# Mutations in a nanobody modelled against a DUF86 domain-containing protein

The nanobody covered a mostly helical surface of a DUF86 domain-containing protein from Micrococcales, where nonpolar side chains lay among acidic and basic ones. All structures and outcomes described here were predicted by computation, and none was measured in an experiment.

Target sequence (possibly one domain of the protein): MPALLADIARFAASARRVTARGHARFVDPDDDEQRRIARSLVVDLSSAADRLPASFRDARPEIDWSGIRAVRNYVAHDYDGTDMEVLWRVVAVEFPRIADALSA

Starting nanobody: QVQLQESGGGLVQAGGSLRLSCAVSGITLSNYNMYWYRQAPGKQRELVAIIERDGTTTYADSAKGRFTISRDNTKNTVYLQMDNLKPEDTAVYYCNAARFTEDYWGQGTQVTVSS

Predicted complex (target, then binder):
Amino acid sequence: MPALLADIARFAASARRVTARGHARFVDPDDDEQRRIARSLVVDLSSAADRLPASFRDARPEIDWSGIRAVRNYVAHDYDGTDMEVLWRVVAVEFPRIADALSA
Amino acid sequence: QVQLQESGGGLVQAGGSLRLSCAVSGITLSNYNMYWYRQAPGKQRELVAIIERDGTTTYADSAKGRFTISRDNTKNTVYLQMDNLKPEDTAVYYCNAARFTEDYWGQGTQVTVSS
Repeated sequence: MPALLADIARFAASARRVTARGHARFVDPDDDEQRRIARSLVVDLSSAADRLPASFRDARPEIDWSGIRAVRNYVAHDYDGTDMEVLWRVVAVEFPRIADALSA
Repeated sequence: QVQLQESGGGLVQAGGSLRLSCAVSGITLSNYNMYWYRQAPGKQRELVAIIERDGTTTYADSAKGRFTISRDNTKNTVYLQMDNLKPEDTAVYYCNAARFTEDYWGQGTQVTVSS
């Protein structure tokens, strides 16, 4: 459990670094580097969240666990280029909020 | 049925102010992060402001110091106060509610800033 929470915090820190590099770079059609990082963070964070005990997740209903899984499925179906804004908002807003909620 | 309806746009002289409203129905506003975007003719849509569920706000460089995003969860409404308007602020302004893969957009309201 503590190792999974530490992993989630580390992935959220990476999400903050992607965000700090800016929206313009994230959506640049000639440079997909930040979007590739974001897709990897989605997979990694959602996998760590799924491995948390169900009792832990059930005790924290304010966290949208189904939303975390939904974005994993979205990325897994390789919707590359279909909605970079969804991916941006997940990385820039949702992931840091999840990490903050888990550290409380 | 989720609906976002922007209002408060119009024609204003440079240096003036406008307050945009986004009335939301079909979802509970406090469960979503809210965004304002704008798009000028011939340009890409750009992010203007964010207000997160916890009230944290973030602004694009072009909006900092002049625009203020706020929300009233009891009225299920988001606002964008725009002060010291410039001709380059002329655009259609869009309200957006988002949560993970959920993504709802309004139809937009025109803001025109004349010299």

Each trial was compared with the parent sequence, meaning the best design up to that point. All mutations were in the nanobody, and numbering ran sequentially along each chain rather than following an antibody scheme.

## Trial 1: R53→W/D54→Q/T101→Y

In CDR2, R53 lay near the like charge of target R97, which D54 grazed. In CDR3, T101 rested against target A70, V71 and Y74. Predicted binding was greatly reduced, and the parent sequence was kept. The variant could not be placed reliably, so crowding by the two new aromatic side chains was only one possible cause.

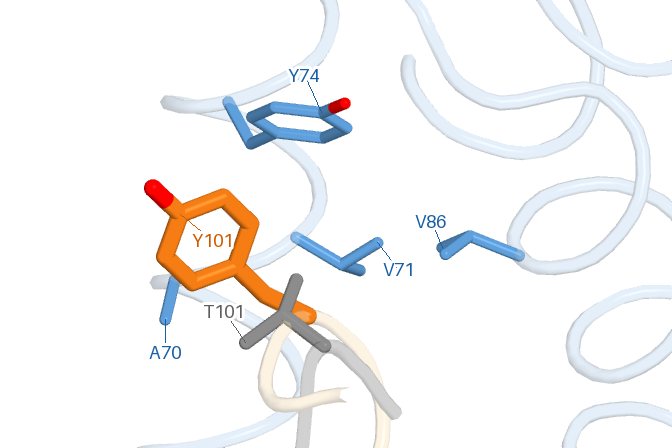
T101→Y is shown with the old side chain in gray, the new one in orange, and target A70, V71, Y74 and V86 in blue. Here and below, any dashes link polar atoms that lie close in one sampled model; the description keeps to bonds found in a majority of the models.

## Trial 2: N33→S/E52→K/R53→K

N33 in CDR1 hydrogen-bonded to target E94 and R97, E52 in CDR2 formed a salt bridge with R97, and both touched target V93. Binder R53 also lay near R97. The combination was computed to be strongly unfavorable and was dropped. No dependable complex emerged, but lysine at 52 plausibly turned attraction to R97 into repulsion.

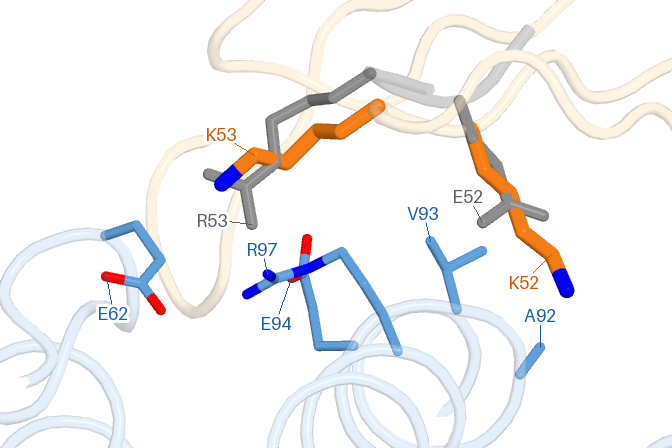
E52→K/R53→K is shown beside target V93, E94 and R97.

## Trial 3: A98→G/F100→M

In CDR3, A98 lay against target R89. F100 contacted target D64, G67, I68, V71, E94 and I98, and its backbone hydrogen-bonded to E94. Predicted binding was improved, and both mutations were carried forward.

G98 only brushed E94, while M100 kept the backbone bond and the contacts with D64, G67, E94 and I98. Binder L47 and I50 newly reached target W88 and V93, respectively. A smaller residue at 98 and a flexible one at 100 may together have let the nanobody settle more closely.

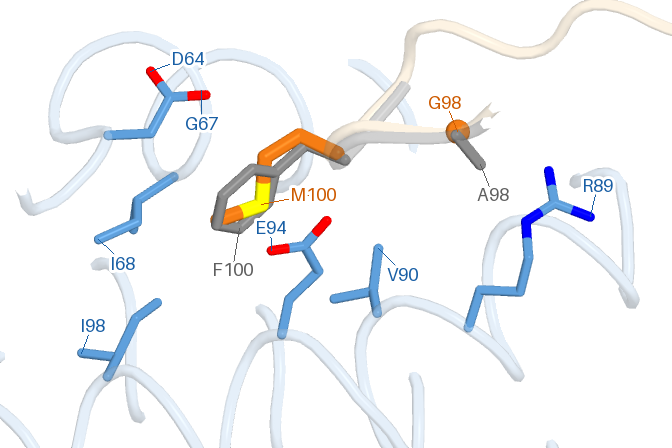
A98→G/F100→M is shown with target D64, G67, R89, E94 and I98.

## Trial 4: T101→I

T101 sat on the patch formed by target A70, V71 and Y74. Its replacement was computed to be favorable and entered the parent sequence. I101 touched the same residues, although the contacts just gained by binder L47 and I50 were lost. Isoleucine, β-branched like threonine but lacking the hydroxyl, probably suited this largely nonpolar patch better.

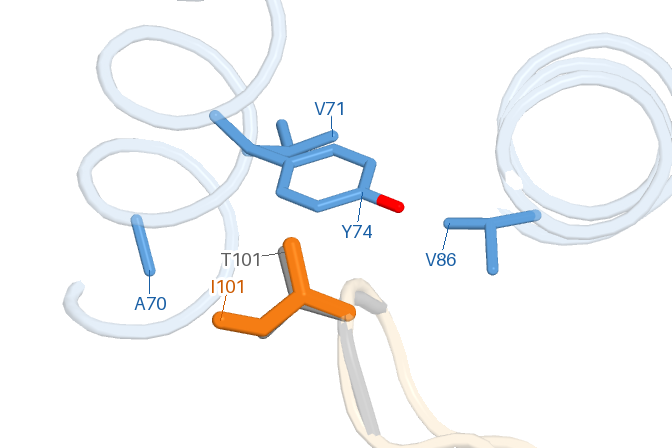
T101→I is shown against target A70, V71, Y74 and V86.

## Trial 5: N33→I/Y35→L/E102→F

In CDR1, N33 hydrogen-bonded to target E94 and Y35 leaned on target R89, while E102 in CDR3 had no consistent partner. Together the mutations improved predicted binding, and all were retained.

I33 packed against target R89, V93 and E94, whereas L35 scarcely reached R89. The backbones of F102 and M100 gained hydrogen bonds to R89 as binder Y37 lost its own, and L47 again met target W88. Added nonpolar packing and backbone bonding to the arginine may have outweighed the losses, although no single mutation could be credited.

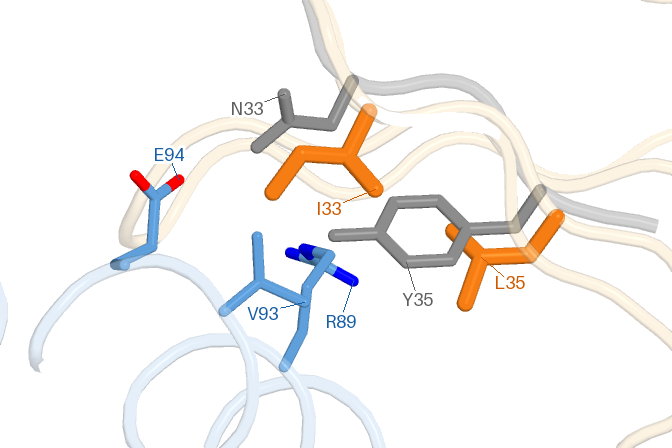
N33→I/Y35→L is shown with target R89, V93 and E94.

## Trial 6: E52→S/N96→Y

E52 touched target V93 and paired with R97, and N96 in CDR3 made slight contact with target R89. Predicted binding was sharply reduced, leaving the parent sequence in place. S52 still touched R97, but without a salt bridge. Y96 packed against R89 and hydrogen-bonded to it, while binder D103 lost its salt bridge there. The tyrosine contacts apparently could not make up for the lost charge pairing.

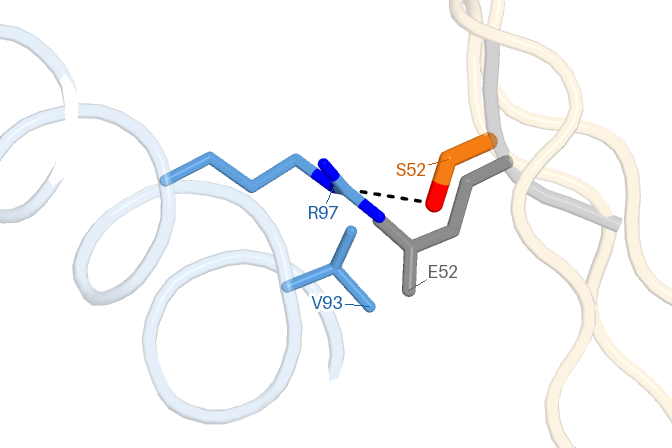
E52→S is shown beside target V93 and R97.

## Trial 7: I33→F/I101→L

I33 contacted target R89, V93 and E94, and I101 covered target A70, V71 and Y74. This pair was computed to be highly unfavorable and was discarded.

The nanobody shifted, with L101 staying on its patch but F33 touching only R89. Binder E52 paired with R89 yet approached the like charge of E94, R53 came close to R89, and Y37 lost hold of target E85. The phenyl ring may have been too bulky, though a contribution from leucine could not be excluded.

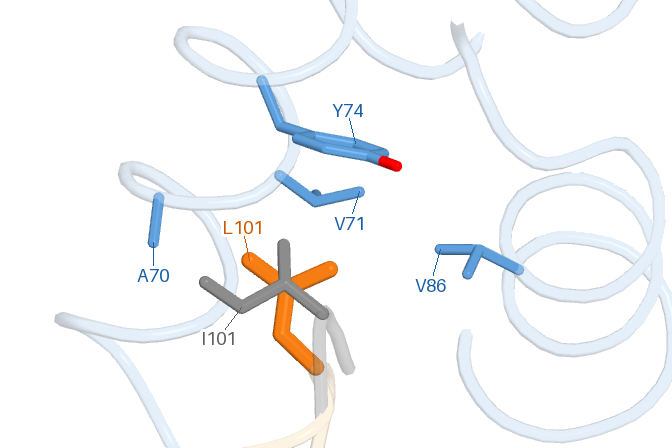
I101→L is shown with target A70, V71, Y74 and V86.

## Trial 8: R53→Q/F102→L/D103→Y

R53 by now formed a salt bridge with target E94, and the F102 backbone bonded to target R89. D103 paired with R89, touched target V86 and lay near the like charge of D83. A large reduction in predicted binding followed, and the mutations were not kept.

In a displaced complex, Q53 grazed R89, L102 met target Y74 and V86, and Y103 hydrogen-bonded to target D64 and the G67 backbone. Binder I33 left V93 and E94, and Y37 left E85, suggesting that the new contacts came at the expense of more useful ones.

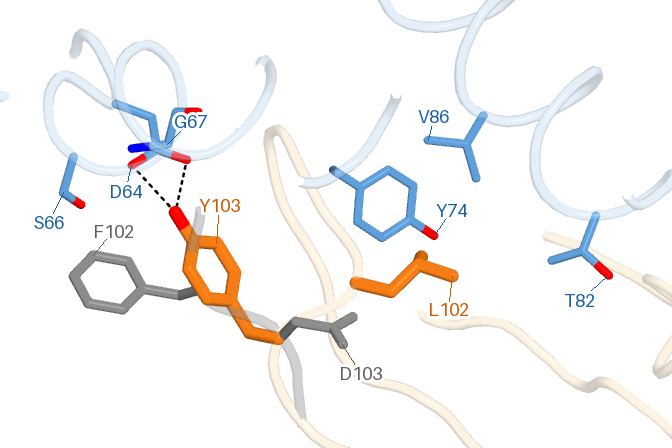
F102→L/D103→Y is shown near target D64, G67, Y74 and V86, with the old binder superimposed on the new pose.

## Trial 9: G98→Q/M100→Y/I101→M

G98 lightly touched target R89 and E94, both of which bonded to the M100 backbone. M100 also packed against target D64, G67, I68 and E94, and I101 against A70, V71 and Y74. The set was computed to be very unfavorable and was rejected. The model gave no trustworthy arrangement, perhaps because the enlarged loop no longer fitted against the helices.

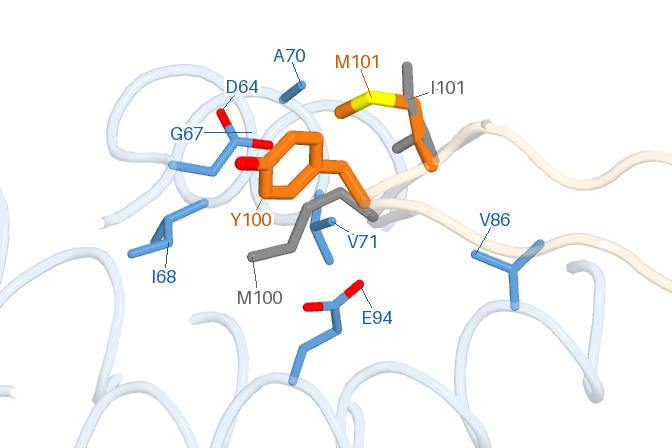
M100→Y/I101→M is overlaid on the earlier design's pose, with target D64, G67, A70, V71 and E94.

## Trial 10: L35→K/T56→G/I101→V

L35 and the CDR2 residue T56 made marginal contact with target R89 and R97, respectively, while I101 lay on target A70, V71 and Y74. Predicted binding was much reduced, so the parent sequence stood. The new contacts could not be established. Lysine near R89 may have been repelled, or glycine may have loosened CDR2, but the mutations were not separated.

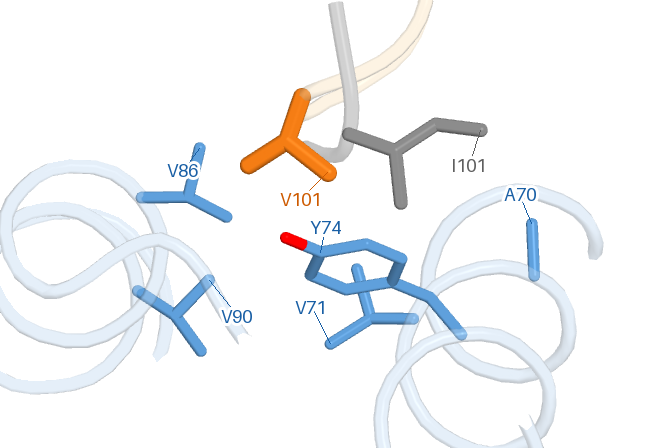
I101→V is shown with target A70, V71, Y74, V86 and V90.

## Trial 11: G98→R

G98 lay just within reach of target R89 and E94. On its own, this mutation greatly reduced predicted binding, and glycine was retained. Although no reliable complex was obtained, a long cationic side chain probably lacked room here or was repelled by R89.

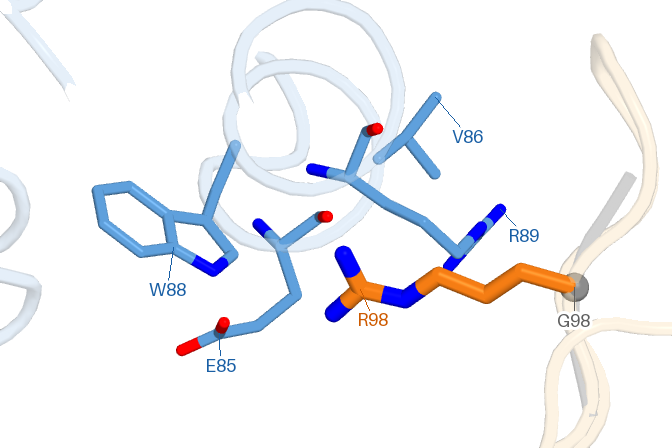
G98→R is overlaid on the earlier design's pose, beside target E85, V86, W88 and R89.

## Trial 12: R99→S/I101→V/D103→S

In CDR3, R99 formed a salt bridge with target D64, and I101 contacted target A70, V71 and Y74. D103 paired with target R89 and touched V86, close to the acidic D83. These changes were computed to be favorable, and the variant became the parent sequence.

V101 kept the same patch. S99 only skimmed target D64, R89 and E94, as S103 did D83, V86 and R89. Relief of repulsion from D83 may have helped, but the contacts did not fully explain a gain that came with lost salt bridges. Valine at 101 was evidently acceptable in this setting, despite its presence in trial 10.

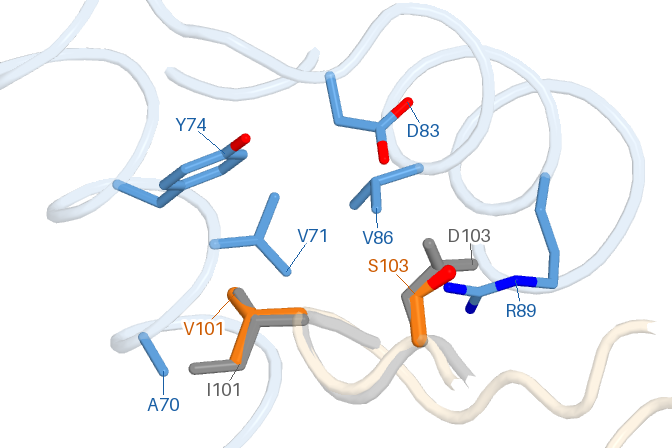
I101→V/D103→S is shown with target A70, V71, Y74, D83, V86 and R89.

## Trial 13: R53→K/S103→V

R53 paired with target E94, while S103 sat at the margin of target D83, V86 and R89. Predicted binding was severely reduced, and neither mutation was adopted. The variant's position was too uncertain for contacts to explain this. Since lysine preserved the charge, the geometry of arginine or the small, polar character of serine may have mattered.

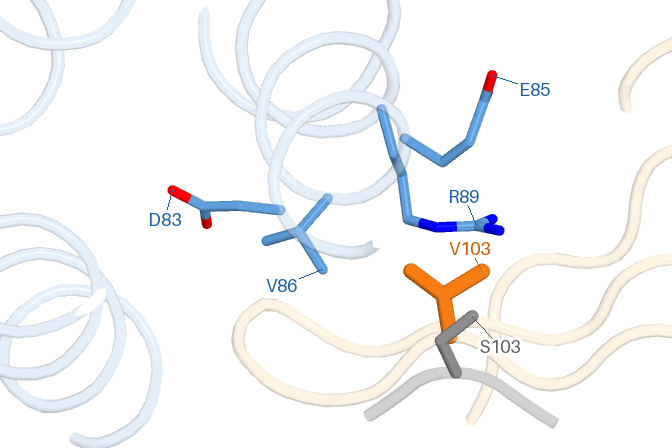
S103→V is shown near target D83, E85, V86 and R89.

## Trial 14: R53→N/N96→A

R53 held its salt bridge to target E94, and N96 barely reached target R89. The double mutation was computed to be strongly unfavorable and was set aside. No credible complex resulted. Loss of the charge pair was a plausible cause, although the effect of alanine at 96 was not isolated.

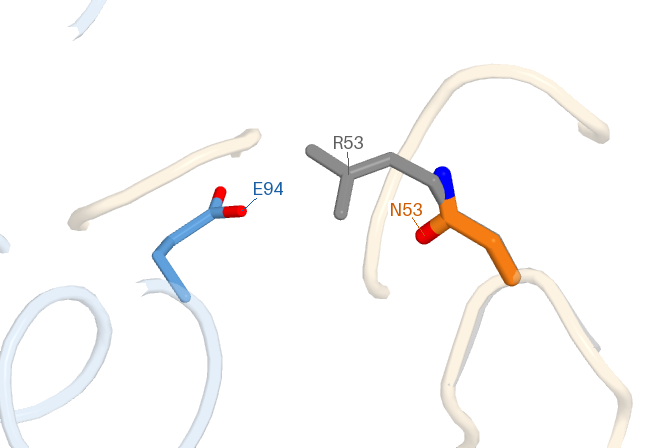
R53→N is overlaid on the earlier design's pose, next to target E94.

## Trial 15: I33→L/E52→R/S99→P

I33 rested on target R89, V93 and E94, and E52 touched V93 and paired with R97. S99 had only glancing contacts with target D64, R89 and E94. With predicted binding greatly reduced, the parent sequence was kept. The model could not settle on a placement. Arginine at 52 would probably have repelled R97, and proline may have distorted CDR3.

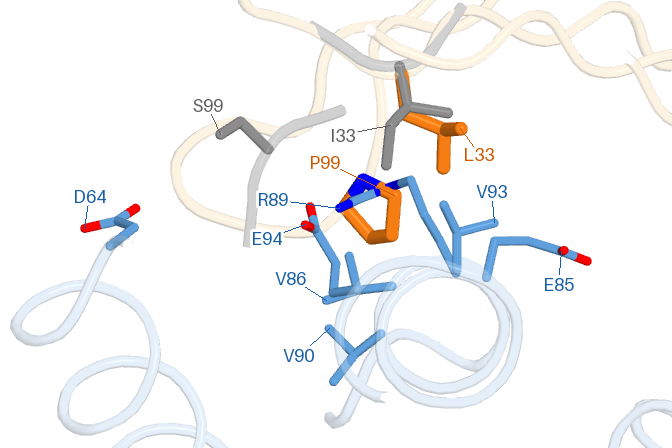
I33→L/S99→P is overlaid on the earlier design's pose, with target D64, R89, V93 and E94.

## Trial 16: L35→F

L35 made only slight contact with target R89. Phenylalanine there was computed to be highly unfavorable, and leucine stayed. F35 did pack against R89, so the contacts did not account for the result. One possibility was that the rigid ring strained the surroundings of that arginine.

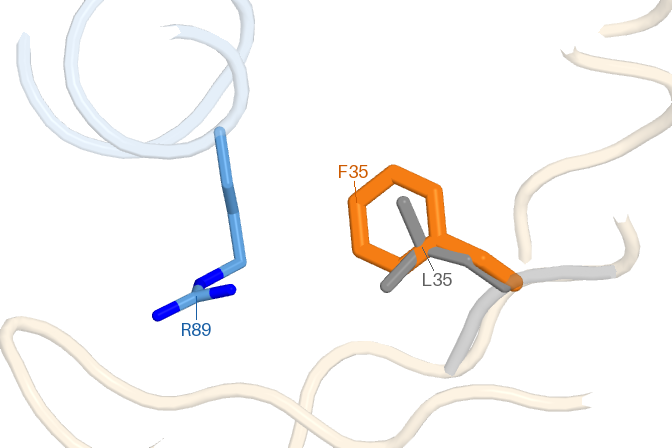
L35→F is shown beside target R89.

## Trial 17: I33→L/L35→N/G98→P

I33 packed against target R89, V93 and E94, while L35 brushed R89 and G98 brushed R89 and E94. Predicted binding was reduced by a wide margin, and the variant was dropped. Its contacts could not be assigned with confidence. Proline may have blocked a backbone conformation open to glycine, though either CDR1 mutation could also have contributed.

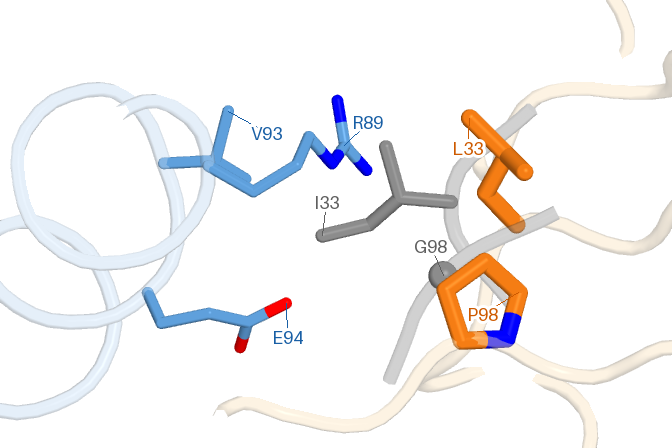
I33→L/G98→P is shown with target R89, V93 and E94.

## The final design and the target's predicted preferences

The best design came from trial 12 and carried N33→I/Y35→L/A98→G/R99→S/F100→M/T101→V/E102→F/D103→S. Its predicted binding was greatly improved over the start, and its interface was modelled with confidence.

Final nanobody: QVQLQESGGGLVQAGGSLRLSCAVSGITLSNYIMLWYRQAPGKQRELVAIIERDGTTTYADSAKGRFTISRDNTKNTVYLQMDNLKPEDTAVYYCNAGSMVFSYWGQGTQVTVSS

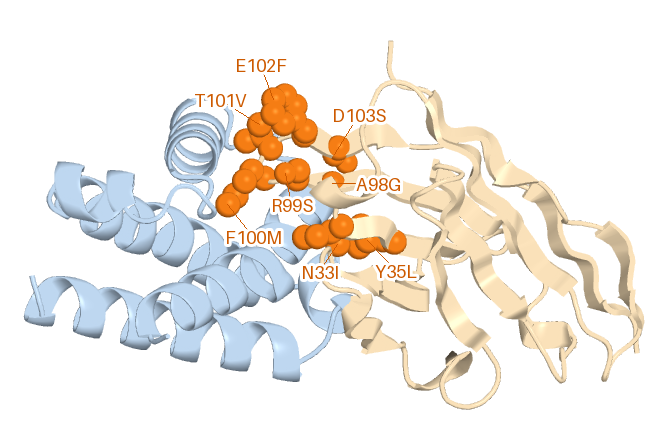
The final complex is shown with the target in pale blue, the binder in pale orange, and side chains that differ from the start as orange spheres.

The predictions favored nonpolar side chains of moderate size: isoleucine at 33 against target R89, V93 and E94, methionine at 100 against D64, G67, V71 and E94, and β-branched valine or isoleucine at 101 on A70, V71 and Y74. The binder backbone at 100 and 102 hydrogen-bonded to target R89.

They also favored complementary charges in CDR2, with E52 facing target R97 and R53 facing target E94. Every variant that altered either fared far worse, though always with other mutations present. Salt bridges from 99 and 103 appeared dispensable, with serine serving at both. In the framework, Y37, R45 and W105 engaged target E85, and L47 met target H23 and W88.

The predictions argued most directly against arginine at 98 and phenylalanine at 35, each tested alone. Less certainly, because they arose in combinations, they disfavored positive charge at 35 or 52, aromatic rings at 33 or 101, and proline at 98 or 99.